The target was the WYL domain-containing protein of Acinetobacter bouvetii DSM 14964 = CIP 107468.

Target sequence: MQFAHDPEILMQLEEDEGIWFGKHKQEVLVSVRPEVALYFKQRHLFPEQSIEQEDAAGTLLIRCQIRHEMQLLPLVRFWIPYIKIIQPAHFQQKMEQDLQQYLLPVV

Starting nanobody (VHH) binder, numbered sequentially along the chain: EVQLVESGGGLVQAGGSLRLSCVASGITFSEYWIAWYRQPPGNERDWVATISSDSSLYADSVKGRFTVSRDNAKNTLYLQMNSLEPEDTATYYCWDDYSSIWGQGTLVTVSS

Computed backbone of the complex, before any changes:
Amino acid sequence: MQFAHDPEILMQLEEDEGIWFGKHKQEVLVSVRPEVALYFKQRHLFPEQSIEQEDAAGTLLIRCQIRHEMQLLPLVRFWIPYIKIIQPAHFQQKMEQDLQQYLLPVV
Amino acid sequence: EVQLVESGGGLVQAGGSLRLSCVASGITFSEYWIAWYRQPPGNERDWVATISSDSSLYADSVKGRFTVSRDNAKNTLYLQMNSLEPEDTATYYCWDDYSSIWGQGTLVTVSS
């Protein structure tokens, strides 16, 4: 049984519609490298996921719609380094800043 | 060490054309997903176009007017910008997916 290890199910149980009520949708574009592309072809893991392109190497360009960063960033973090956020650019910058902070020595 | 250097920016009249270049060192463009972004004055960076080995995707605001291409012998990415509008005024950056490295940017100003 894989139910407890499915990241989409875990995120949905933690992020019900009531938590995000009233927030405006925003469009996100992500790249997904071939190492994990099959998971996104088999399931909708991002809200309103649509695969826009696949290149010859198997990298996917995926469009989705989110109301809050918690619908996006936890899954992107789970799949580091195979998912990058192309638009909006500030989400990718936040990911990079968080990783840089994580690598700093503990004072 | 990966470095990206943009060039080709300048002042152009509305309706005009301009070609930007991004020269890479420390990385081979033909193997990676590379993108153009732009940052309008006082705004955050917006995605413009992405190219991989043999495919490209464009933001709706530039589709049909902008074309991304590459010259692998020169390890150079190009952005051909046609039918320029004042709203295209921005600093244009190239970005490398593998290393998450940005270039320094090149300024494009479109006058009406």

All structures and effects on binding were predicted from modelled complexes, not measured.

The first binder mutant, S52->I + Y98->R, was a poorer predicted binder than the starting design, which remained the parent. In the parent, S52 in CDR2 lay against target D55, and Y98 in CDR3 grazed target K84. The mutant could not be placed reliably on the target, so neither substitution could be singled out.

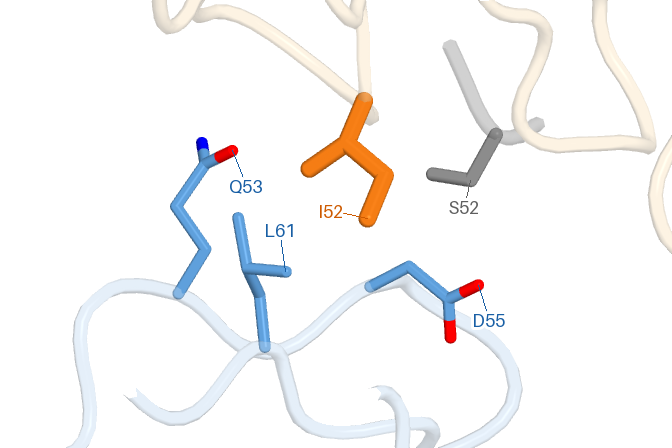
Binder S52->I with target Q53, D55 and L61, showing the old side chain in gray, the new one in orange and target residues in blue. In every panel, a dashed line is a polar contact in that particular model; some don't hold up in repeat predictions, and the text doesn't count them.

T50->A + D54->N + S55->T + S100->T was predicted to impair binding severely. Binder T50, D54 and S55 had made only marginal contact, whereas S100 had hydrogen-bonded to target K84 and E96. Disturbing those bonds may have contributed, but no dependable model of the complex was obtained.

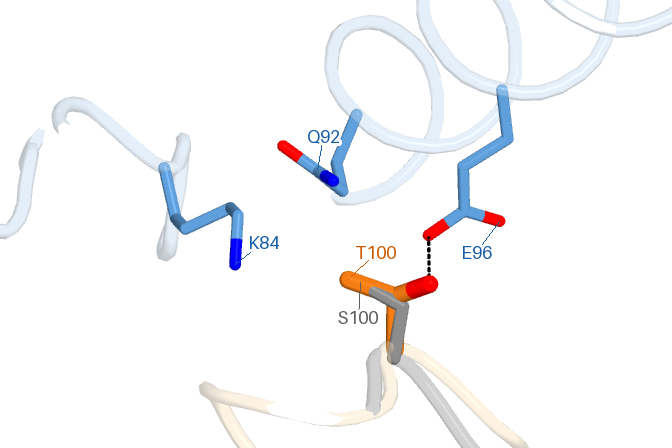
Binder S100->T with target K84, Q92 and E96.

W33->R + D54->G + S56->A + L57->D was expected to reduce affinity greatly. W33 in CDR1 had rested on target D55, T59 and L61, and binder L57 had also touched target L61. Putting charged groups beside that leucine was a plausible cost, although the mutant's binding mode was unresolved.

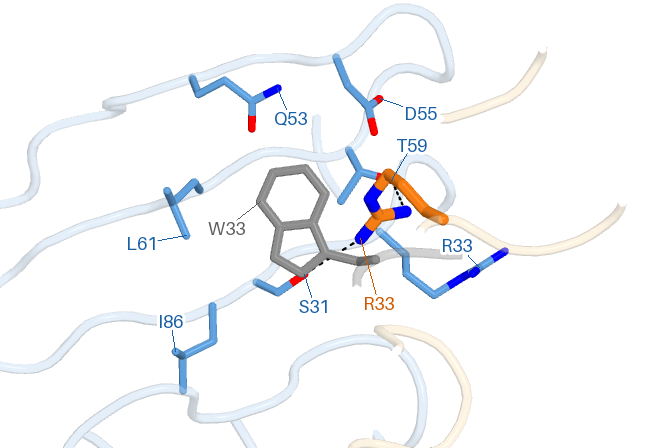
Binder W33->R with target D55, T59, L61 and nearby residues.

For W33->I, the predicted effect was strongly positive, and this mutant became the parent. Isoleucine kept the packing on target D55, T59 and L61, and its backbone gained a hydrogen bond to target D55. Binder S52 now lay against target Q53, although binder D60 came near the like-charged target E27. The smaller side chain probably let the backbone approach the target strand while still covering its nonpolar surface.

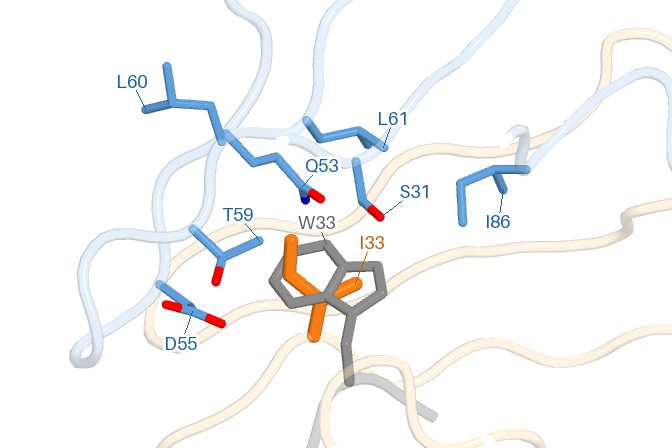
Binder W33->I with target Q53, D55, T59 and L61.

S56->N made the nanobody less likely to bind, by the model. Serine and asparagine alike only brushed target Q53. Binder S52 lost its packing on that glutamine, but the unfavorable approach of binder D60 to target E27 also disappeared, so the contacts gave no clear explanation.

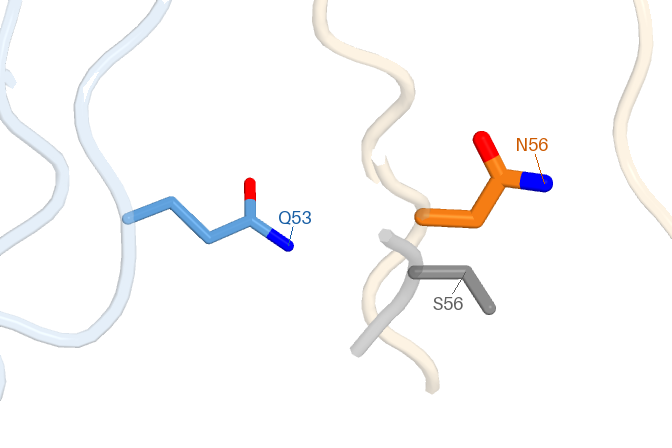
Binder S56->N with target Q53.

S55->R left predicted affinity about the same and was not kept. Serine had hydrogen-bonded to target Q53 through its backbone and side chain. Arginine retained the backbone bond, packed against target Q53, and reached target E52 with a salt bridge and a hydrogen bond to its backbone. Exposed charge pairs often gain little over contact with water, which may explain the lack of benefit.

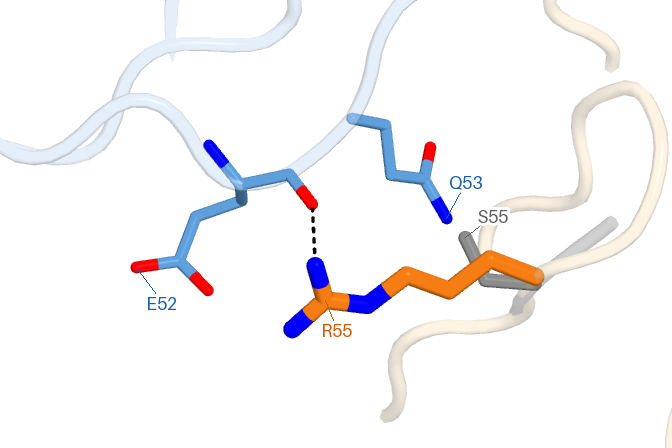
Binder S55->R with target E52 and Q53.

The predicted effect of S55->G was neutral, and the parent was retained. Glycine lost the side-chain hydrogen bond to target Q53 but kept the backbone one. Binder S52 and D54 made new contacts with target Q53, and binder S53 bonded to the backbone of target A56, while binder I33 let go of target D55. These gains and losses may have cancelled.

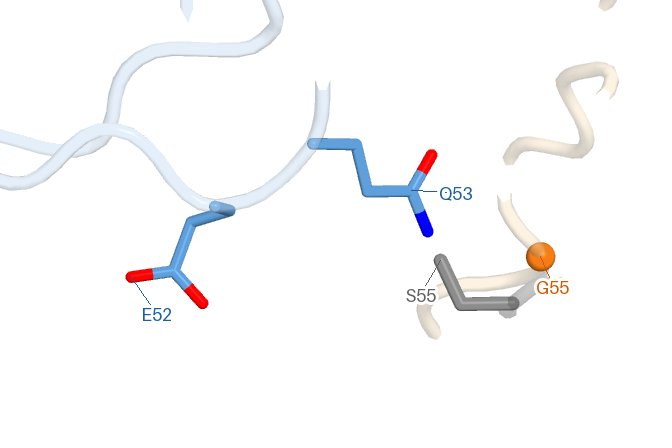
Binder S55->G with target E52 and Q53.

D97->F + Y98->R was neither a better nor a poorer predicted binder and was set aside. D97 had hydrogen-bonded to target S31 and, through its backbone, target K84; phenylalanine instead packed against target S31, L61 and I86. Y98 had leaned on target R33, whereas arginine only skimmed target A57. The new nonpolar contact may have been offset as binder Y37 lost its bond to the backbone of target I86 and binder W95 left target K84 and I86.

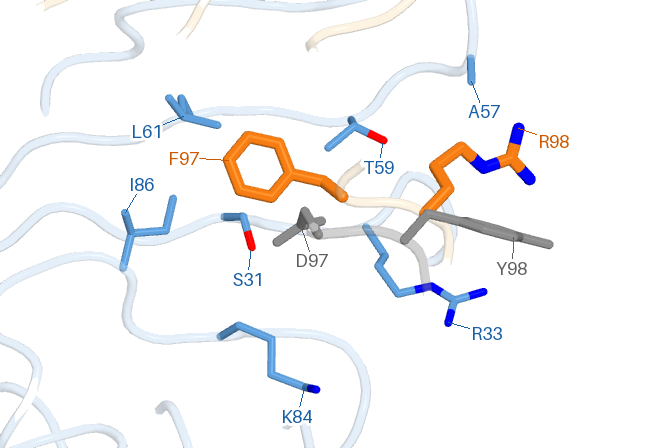
Binder D97->F + Y98->R with target S31, R33, A57, L61, K84 and I86.

S52->N + L57->V was predicted to impair binding. Asparagine preserved the packing on target Q53 and added a hydrogen bond to the backbone of target E54. Leucine had lain against target E52, while the shorter valine met target Q53 instead. Either the lost reach or the cost of desolvating an amide could have outweighed the new bond.

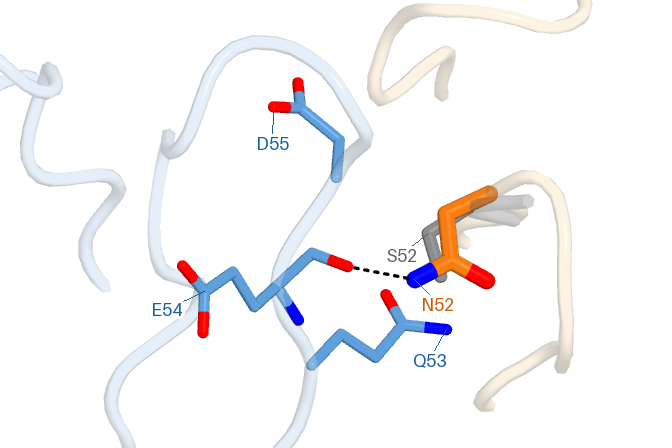
Binder S52->N with target Q53, E54 and D55.

I33->T was expected to leave affinity essentially unchanged and was not adopted. Threonine kept the backbone hydrogen bond to target D55 and exchanged the packing on target D55, T59 and L61 for a side-chain bond to that aspartate. Binder E31 also gained a backbone bond to target A57. The shared compact, beta-branched shape appeared to matter more here than hydrophobicity.

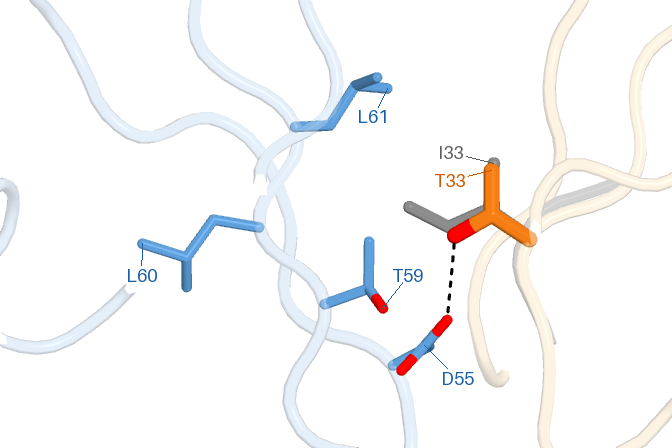
Binder I33->T with target D55, T59, L60 and L61.

With T50->Y + Y98->E, the nanobody was about as likely to bind, by the model, and the parent stayed. Tyrosine extended the contact at position 50 from target L61 to target S31 and I86 as well. Glutamate gave up the packing on target R33 and made a backbone hydrogen bond to target K84. Meanwhile binder I33 lost its hold on target D55, perhaps offsetting the wider coverage.

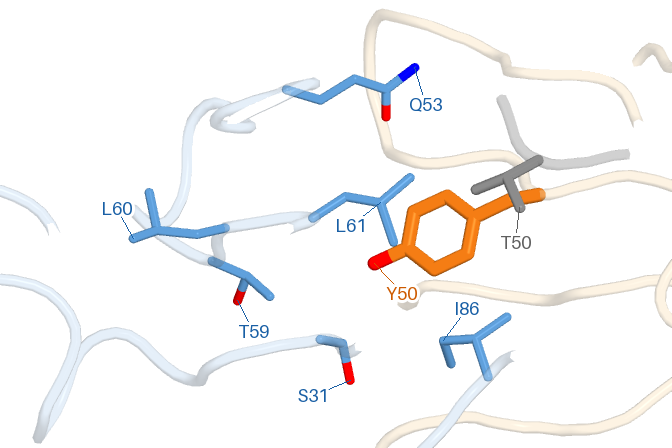
Binder T50->Y with target S31, L61, I86 and nearby residues.

E31->Y + T50->H + S52->L + W95->V was a much poorer predicted binder. In the parent, E31 had paired backbone to backbone with target A56, T50 had touched target L61, S52 had met target Q53, and W95 had covered target K84 and I86. No reliable complex emerged, so crowding in CDR2 and loss of the tryptophan surface remained only possible causes.

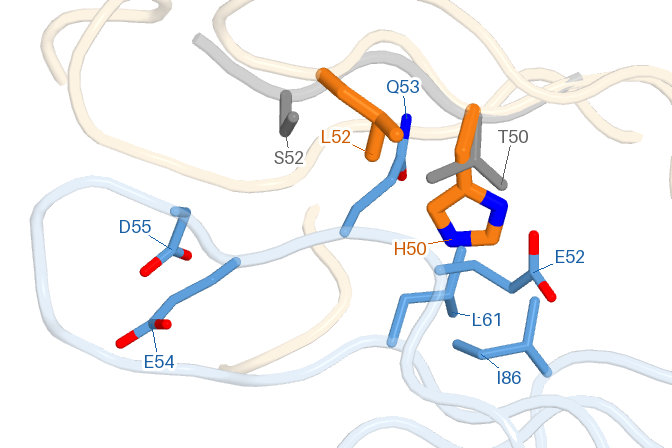
Binder S52->L + T50->H, laid onto the parent's pose, with target Q53, L61, I86 and nearby residues.

Y32->H + D97->V was predicted to improve binding and became the parent. Y32 had packed against target A57, and D97 had hydrogen-bonded to target S31 and K84, yet their replacements made only glancing contact. The gains lay elsewhere: binder I33 shifted from target T59 onto target Q53 and E54, and the backbone of binder Y98 bonded to target R33. The loops may have settled better, or removing a partly buried charge may have helped, but neither substitution was tested alone.

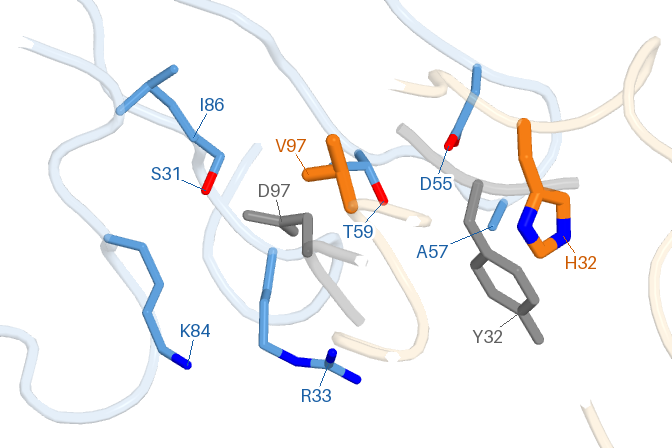
Binder Y32->H + D97->V with target S31, R33, D55, A57, T59 and K84.

E31->D had no appreciable predicted effect, so the parent was unchanged. Aspartate reproduced the glutamate's packing and backbone pairing with target A56, consistent with a contact that depended little on the length of the acidic side chain.

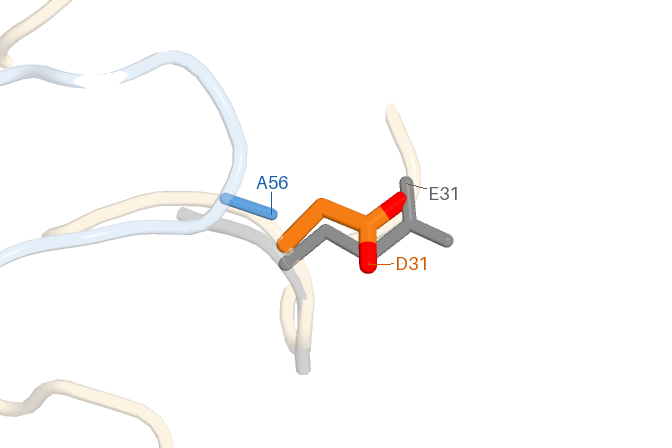
Binder E31->D with target A56.

S55->P was expected to reduce affinity. The backbone hydrogen bond to target Q53 survived and the side-chain bond was lost, while binder D54 gained contacts with target Q53 and E54. Glycine and arginine had dispensed with the hydroxyl at no evident cost in the previous parent, so proline's constraint on the loop was the likelier cause.

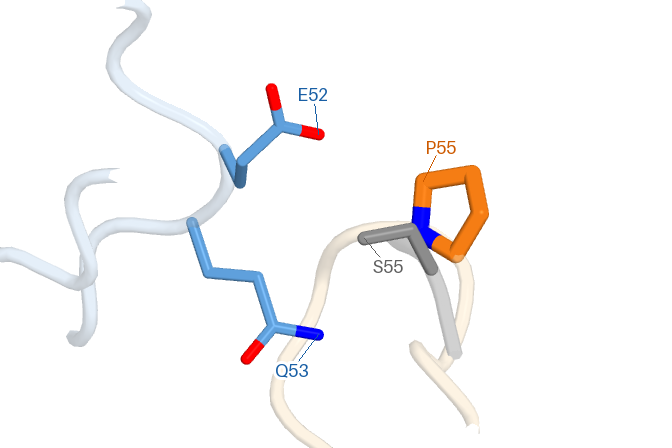
Binder S55->P with target E52 and Q53.

E31->D + S53->R + S56->T + Y98->L was a better predicted binder and was carried forward as the parent. Leucine kept the backbone hydrogen bond to target R33 and the packing on target P34, but shed the tyrosine's packing on target R33 and A57. Contacts at binder positions 31 and 56 were unchanged, position 53 still had no stable partner, and binder I33 lost its backbone bond to target D55. These contacts did not explain the gain. Long-range attraction between the new arginine and the acidic target E52, E54 and D55 was one possibility.

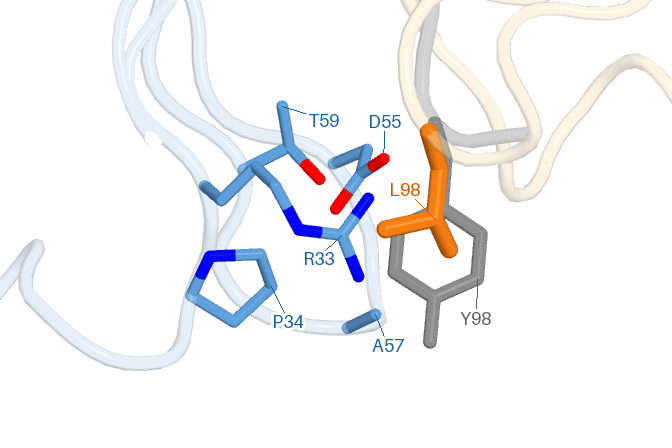
Binder Y98->L with target R33, P34 and A57.

For I33->F, the predicted effect was strongly negative. Isoleucine had lain along target Q53, E54 and D55; phenylalanine met target Q53, T59 and L61, and the nanobody moved on the target. Its framework residues Y37, E44 and W47 gained contacts with target I86, H90 and Q87, respectively, but binder D31 came away from target A56 and binder T50 lost its backbone bond to target Q53. As with tryptophan, an aromatic ring seemed too bulky to let the loops seat closely.

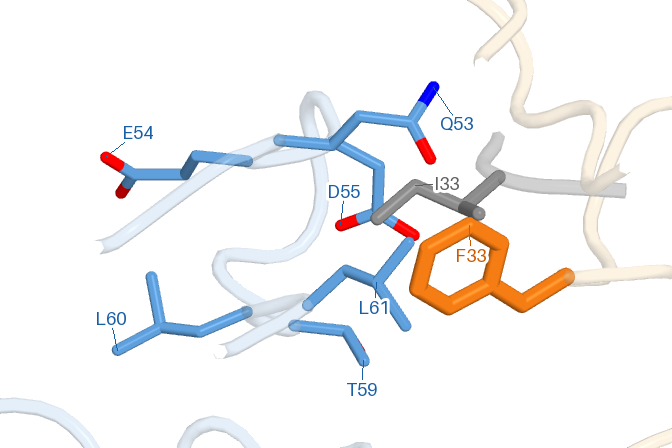
Binder I33->F with target Q53, E54, D55, T59 and L61.

I33->K + S52->Q made the nanobody far less likely to bind, by the model. I33 had packed along target Q53 to D55, with binder S52 also against target Q53, and the mutant had no trustworthy placement. The longer side chains may not have fitted, despite the acidic target residues available to lysine.

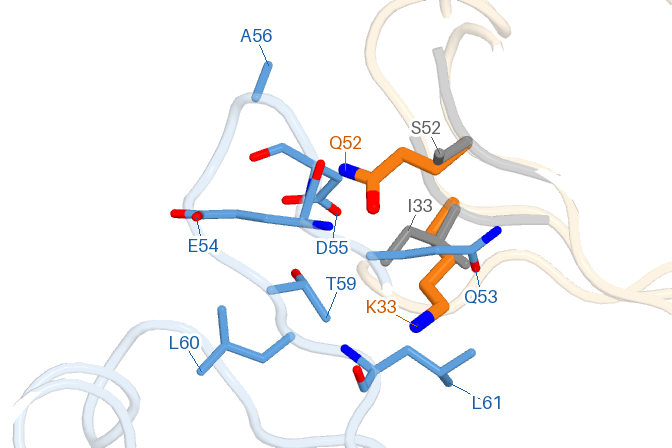
Binder I33->K + S52->Q, laid onto the parent's pose, with target Q53, E54, D55 and nearby residues.

The best design carried E31->D + Y32->H + W33->I + S53->R + S56->T + D97->V + Y98->L. It was a far better predicted binder than the starting nanobody, and its interface was modelled with confidence.

Final sequence: EVQLVESGGGLVQAGGSLRLSCVASGITFSDHIIAWYRQPPGNERDWVATISRDSTLYADSVKGRFTVSRDNAKNTLYLQMNSLEPEDTATYYCWDVLSSIWGQGTLVTVSS

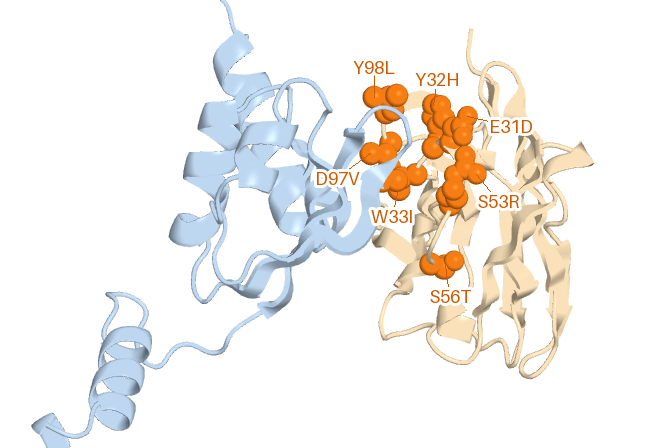
The whole final complex, with the target in pale blue, the binder in pale orange and side chains that differ from the start as orange spheres.

Overall, the predictions favored a binder that lay closely along target E52 to A56 and covered the nonpolar target residues L29, L61 and I86. The clearest preference was for a compact, beta-branched side chain at binder position 33, where isoleucine and threonine fared alike. In CDR2, the small polar T50, S52 and S55 surrounded target Q53, and L57 packed against target E52 and Q53; position 55 also accepted glycine or arginine. Either acidic residue served at binder position 31, whose backbone paired with target A56.

In CDR3, the favored combination had W95 on target I86, valine at position 97, and L98 on target P34 with its backbone bonded to target R33, although the valine and leucine were only tested alongside other substitutions. The binder framework, which was never varied, completed the interface: Y37 bonded to the backbone of target I86, W47 covered target L29, I86 and Q87, and E44 lay against target A89 and Q93.

The predictions disfavored aromatic residues at binder position 33, proline at 55 and asparagine at 56. Mutants with a long basic residue at 33, a larger residue at 52 or a replacement for L57 also fared worse, though each carried several substitutions. An added salt bridge or broader aromatic packing brought no net predicted gain where it displaced existing hydrogen bonds.